User: What is the target, and where does the binder sit on it?

Target sequence: MSVMKKVVALFIAEDGEAPMQAVDTVQLESGKGIVGDRYYHDKGTFSEKLAGLPDRELTLIESEKIADFNQTFGFDFSSGDFRRNIVTEGVDLNSLVDQEFSIGAVRLRGIRLCEPCAHLAGVLVPELLPGMVHKAGLRAQILEDGLINISDPIQI

Starting binder sequence: RKRRLVRRFKRLKRRLRRLLKEAEEGSRDYYFLENRIDNAEYEIKKIKNYEDDDDDEKFFKKAKFLLETIKKQREDVKEKLKNQ

Expert: The target is a bacterial MOSC domain-containing protein. Its site centres on strand residues R112 and L113, loop residues E115 to C117, V133 and H134, and helical residues including A118, H119, P126, L129 and P130. The 84-residue minibinder meets it with its second and third helices. All structures and binding outcomes here are computed, not measured.

User: Call the best design so far the parent, and compare each step with it. If the binder carries F32→H, does binding get stronger?

Expert: No, it is predicted to weaken greatly. In the parent, F32 on helix 2 lies against target E115, V133 and H134. With histidine, the binder cannot be placed reliably, so there are no new contacts to read. A smaller, more polar ring may suit this patch poorly. F32 stays.

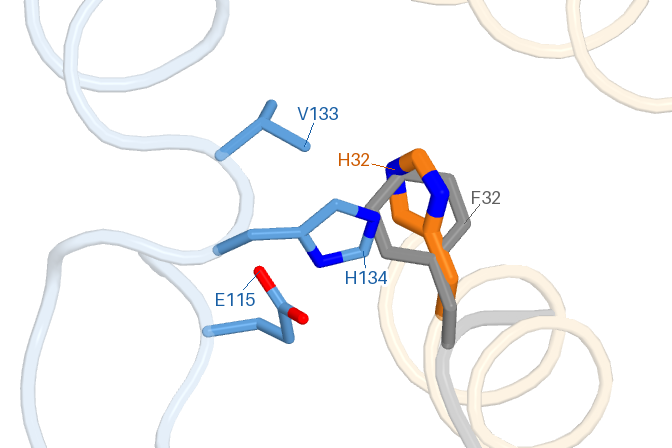
F32→H beside target E115, V133 and H134, with the old side chain gray, the new one orange and target residues blue. In every panel, a dashed line is a polar contact in that particular model; the description keeps to bonds found in a majority of the models.

User: How does Y31→S change the interaction?

Expert: It weakens predicted binding, so Y31 stays. This helix 2 tyrosine rests against target R112, which serine hardly reaches. Elsewhere, binder E41 gains a salt bridge to target K49, while binder K62 loses touch with target P126. An aromatic ring offers arginine a broad surface, and losing that plausibly explains the decline.

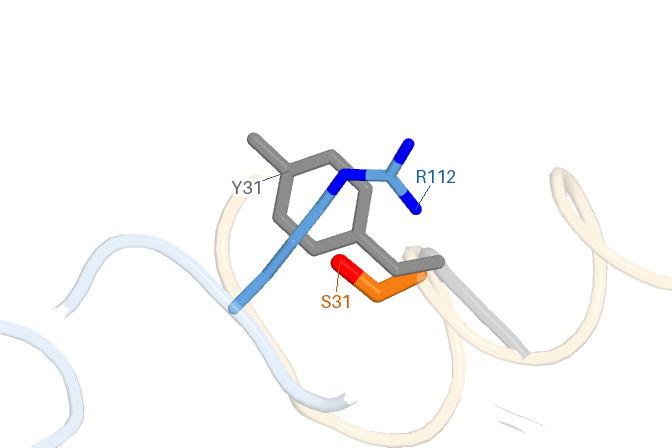
Y31→S beside target R112.

User: Judge Q73→N: does binding drop?

Expert: No, predicted binding climbs sharply, and this becomes the parent. Q73 on helix 3 hydrogen-bonds to the backbone of target L129, whereas the shorter asparagine only grazes target V133. New hydrogen bonds to the target backbone appear on helix 2: binder R36 to L129, and binder N35 and N39 to P116. Shortening residue 73 may make room for R36 and let helix 2 settle better.

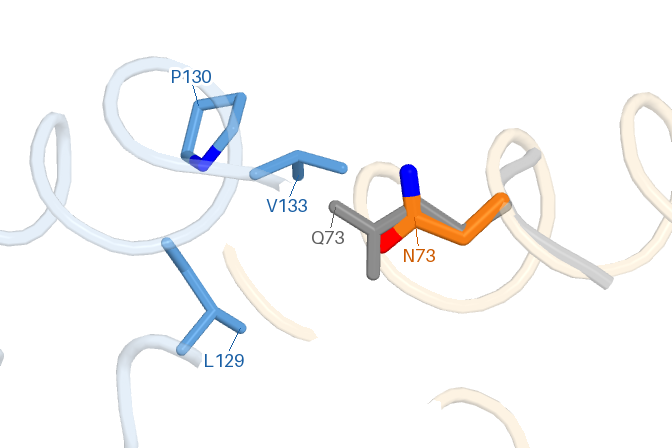
Q73→N with target L129, P130 and V133.

User: Quick check on Y50→I: gain, loss, or wash?

Expert: A predicted wash. Position 50 lies in a binder loop, where neither tyrosine nor isoleucine keeps a lasting contact with the target. The parent is unchanged.

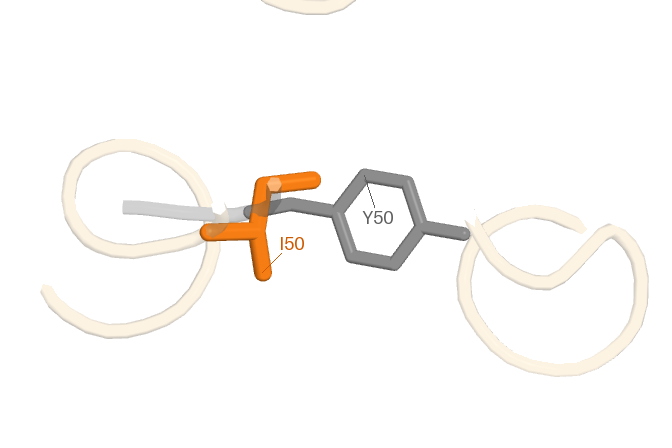
Y50→I, with no target residue close enough to draw.

User: Should Y42→S go into affinity maturation?

Expert: No, it is predicted to undermine binding. Y42 on helix 2 lies against target A118 and H119 and hydrogen-bonds to H119. Serine keeps none of this, probably because its hydroxyl sits on too short a side chain and there is no ring to cover the surface.

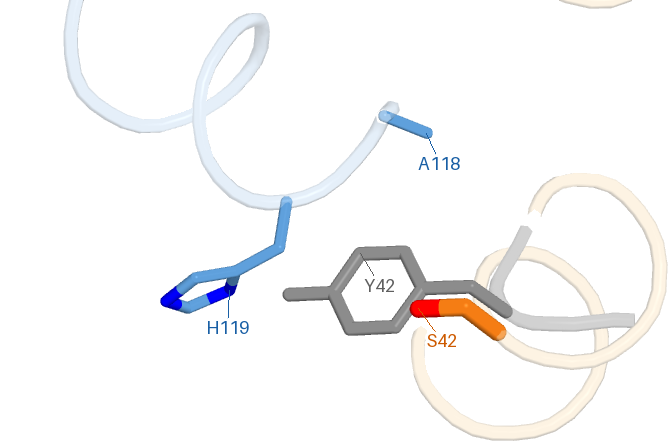
Y42→S beside target A118 and H119.

User: If we swap in Y31→Q, does the binder hold on any differently?

Expert: Yes, its modelled hold loosens, so tyrosine stays. Glutamine still meets target R112, but binder R28 leaves target H134, and the hydrogen bonds from binder N35 to target P116 and binder R36 to target L129 disappear. Reaching R112 is apparently not enough, and the ring may also steady the neighbouring contacts.

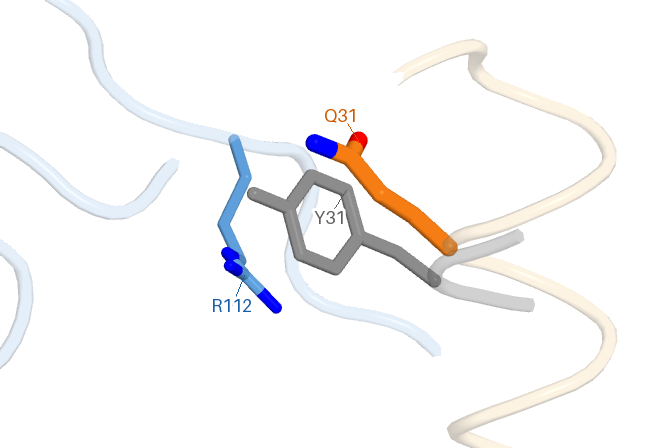
Y31→Q beside target R112.

User: If the binder carries E43→W, does binding get stronger?

Expert: No, it is expected to become much weaker. E43 on helix 2 sits against target A118, while tryptophan only skims it, and binder F65 loses its contact with target E127. The bulky ring may not fit where the flexible glutamate does. The parent keeps E43.

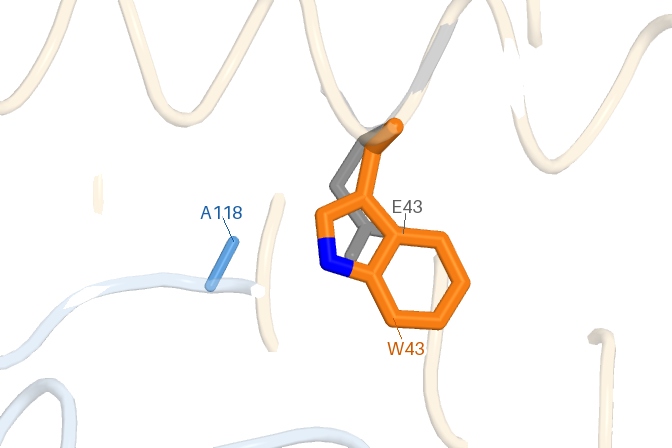
E43→W beside target A118.

User: How does I70→L change the interaction?

Expert: It weakens predicted binding severely and is not kept. I70 on helix 3 touches target L129, but leucine finds no stable partner. Binder R28 also loses target H134, and binder N35 and R36 lose their hydrogen bonds to target P116 and L129, respectively. The two side chains are the same size, so their different branching may alter how the helices sit.

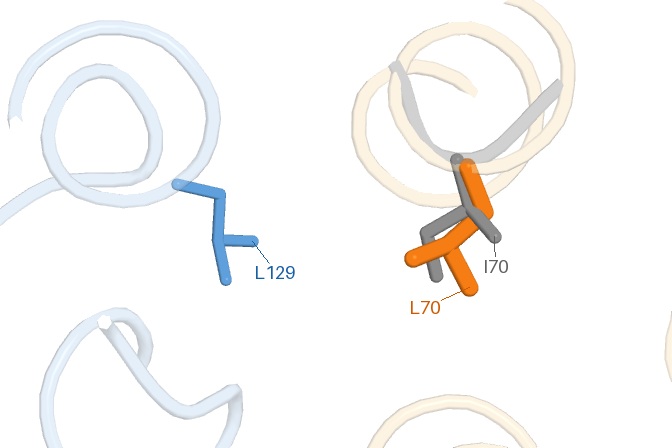
I70→L beside target L129.

User: Judge F65→D: does binding drop?

Expert: Yes, it drops steeply in the prediction. F65 on helix 3 spreads across target P126, E127 and P130, and the aspartate variant has no dependable bound arrangement. Prolines are good partners for an aromatic ring, while aspartate removes that surface and could be repelled by E127. F65 stays.

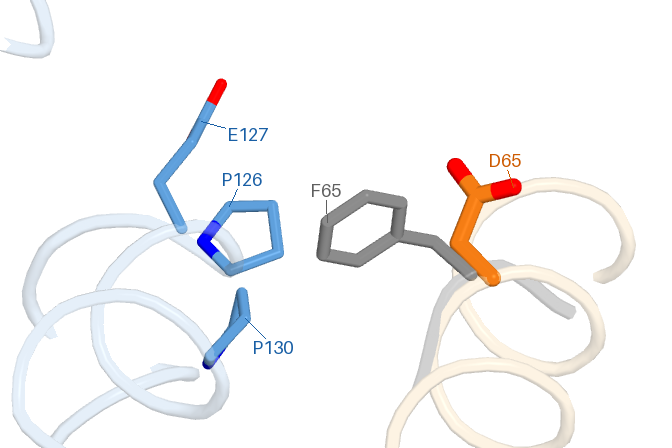
F65→D with target P126, E127 and P130.

User: D38→L: gain, loss, or wash?

Expert: A predicted loss, so the parent stands. D38 on helix 2 forms a salt bridge with target K49, away from the main patch. Leucine has no charge and makes no persistent target contact, which suggests that the ion pair contributes.

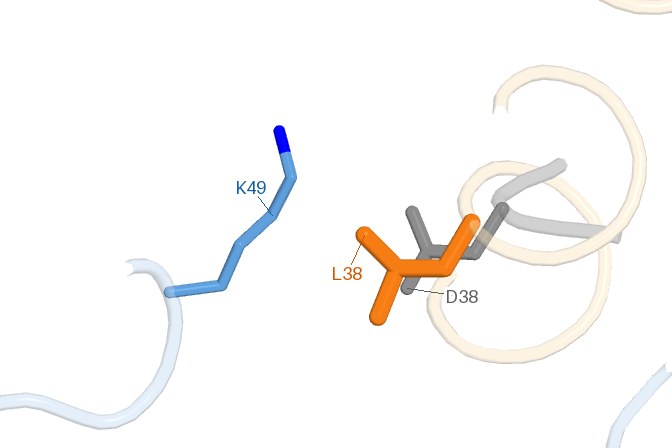
D38→L beside target K49.

User: Should N39→D go into affinity maturation?

Expert: Yes, it is predicted to boost binding, and it joins Q73→N in the parent. Both side chains, on helix 2, nestle against target C117 and A118 and hydrogen-bond to the A118 backbone. Hydrogen bonds to target P116 are lost from this position and from binder N35, so the contacts alone don't explain the gain. One possibility is that the charged carboxylate accepts a stronger hydrogen bond from the backbone NH.

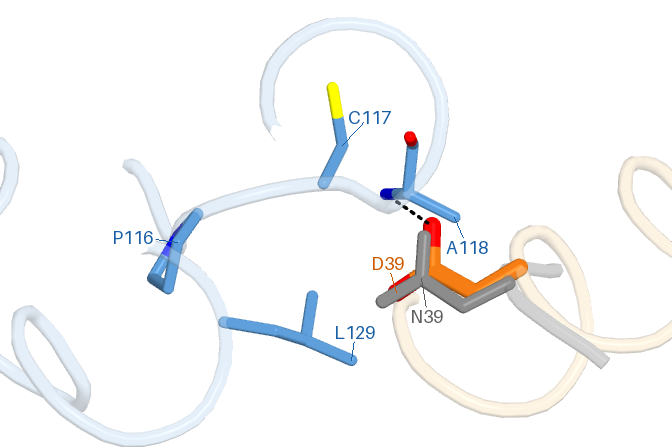
N39→D with target P116, C117, A118 and L129.

User: If we swap in F32→L, does the binder hold on any differently?

Expert: Yes, it loses much of its predicted hold, so F32 remains. Leucine still meets target E115, V133 and H134, but other contacts go: binder Y42 with target A118, binder F65 with target E127, and binder I70 with target L129. Hydrophobicity alone seems insufficient, and the phenyl ring's shape may help seat both helices.

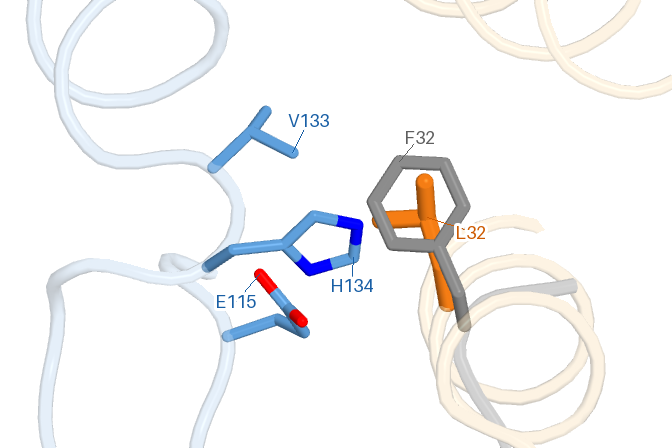
F32→L with target E115, V133 and H134.

User: If the binder carries R28→Q, does binding get stronger?

Expert: No, computed binding stays about the same. R28 on helix 2 leans on target L113 and H134. Glutamine instead touches target R112 and hydrogen-bonds to the L113 backbone, while binder N35 loses contact with target E115. These changes may roughly cancel, and the parent keeps R28.

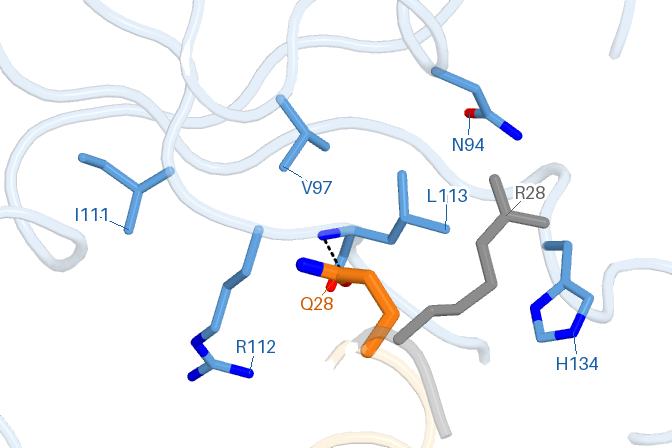
R28→Q among target N94, V97, I111, R112, L113 and H134.

User: How does V6→I change the interaction?

Expert: It likely leaves it unchanged, going by the prediction. Position 6 is on binder helix 1, and neither valine nor the slightly larger isoleucine engages the target consistently. The substitution is not carried forward.

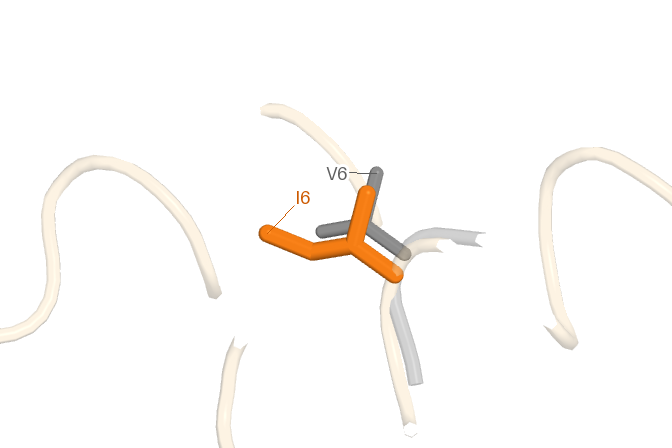
V6→I, with no target residue near enough to show.

User: Judge D38→E: does binding drop?

Expert: No, predicted binding holds steady, and D38 stays. Both acids lie against target K49 and form the salt bridge. Taken with the leucine result, this suggests that charge matters more here than side-chain length.

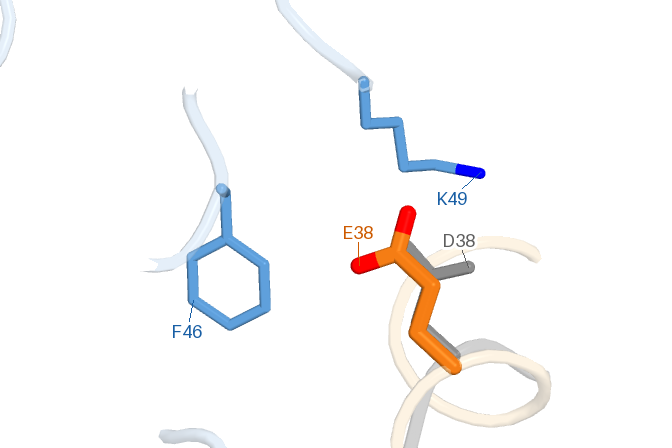
D38→E beside target F46 and K49.

User: Now Y31→S on the current parent: gain, loss, or wash?

Expert: A large predicted loss, so Y31 is retained. Once more, serine only brushes target R112, where tyrosine makes full contact. The penalty is greater than in the starting design, and the contacts don't show why.

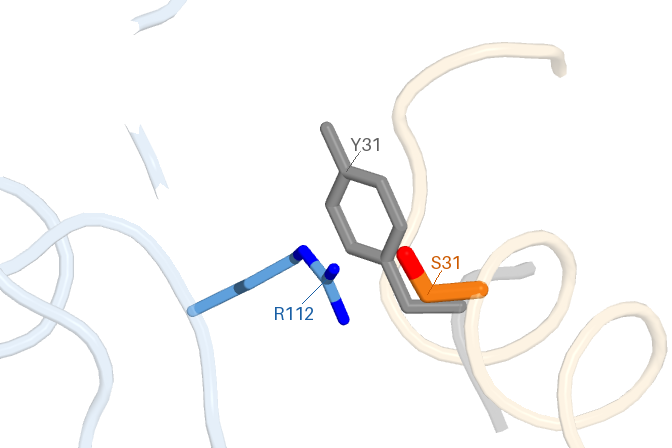
Y31→S in the current parent, beside target R112.

User: Should L66→N go into affinity maturation?

Expert: Yes, modelled binding improves, and this becomes the parent. On helix 3, asparagine rests against target L129 as leucine does, while binder I70 loses its contact with L129. No new hydrogen bond appears, so the contacts leave the gain unexplained. The result also suggests that the I70→L penalty involves more than losing touch with L129.

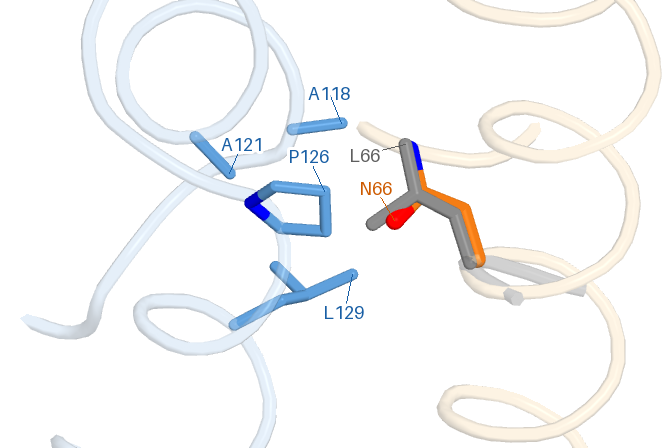
L66→N with target A118, A121, P126 and L129.

User: If we swap in F32→N, does the binder hold on any differently?

Expert: Yes, its predicted hold is far weaker, so F32 stays. Where phenylalanine covers target E115, V133 and H134, asparagine makes only glancing contact with target L129 and V133. The binder shifts, its R36 loses the hydrogen bond to target L129, and its Y42 leaves target A118 and H119. With the histidine and leucine results, this points to a need for a large, nonpolar ring.

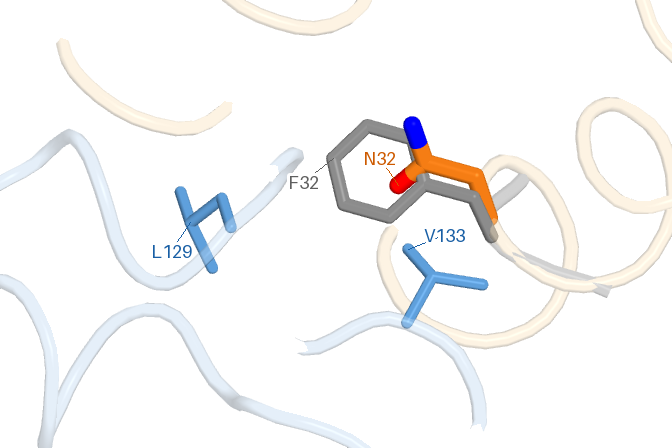
F32→N near target L129 and V133, with the old binder laid onto the new pose.

User: Which design is best overall?

Expert: The one carrying Q73→N + N39→D + L66→N. It is predicted to bind far better than the starting design, and its interface is modelled with confidence.

Final sequence: RKRRLVRRFKRLKRRLRRLLKEAEEGSRDYYFLENRIDDAEYEIKKIKNYEDDDDDEKFFKKAKFNLETIKKNREDVKEKLKNQ

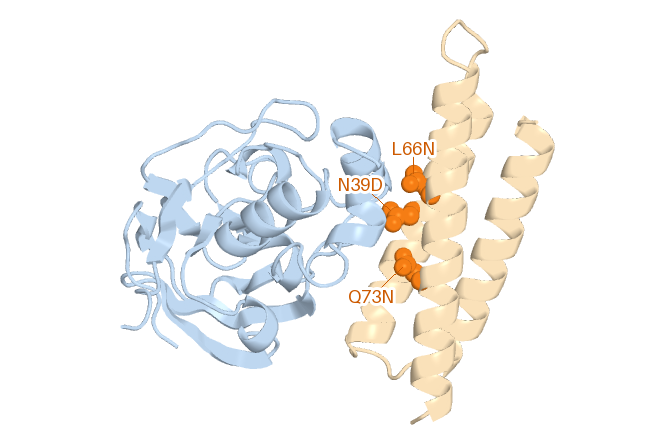
The whole final complex, with the target pale blue, the binder pale orange and side chains that differ from the start as orange spheres.

User: What does this target want from a binder?

Expert: The predictions favor aromatic side chains at the binder's main contacts: F32 against target E115, V133 and H134, Y31 against R112, Y42 against A118 and H119, and F65 across P126, E127 and P130. Every replacement tried at these positions lowers predicted binding, even when it touches the same target residues.

Around them, the predictions favor polar groups that meet the target backbone, with binder D39 bonding to target A118 and binder R36 to target P116 and L129. They also favor an acid of either length at binder position 38, facing target K49. On helix 3, asparagine is preferred to glutamine at 73 and to leucine at 66. Binder N35, K62 and T69 also touch the target but are untested, while positions 6, 28 and 50 tolerate the substitutions tried.

The changes to avoid, by these predictions, are smaller or more polar replacements for the interface aromatics, tryptophan in place of E43, and leucine in place of D38 or I70.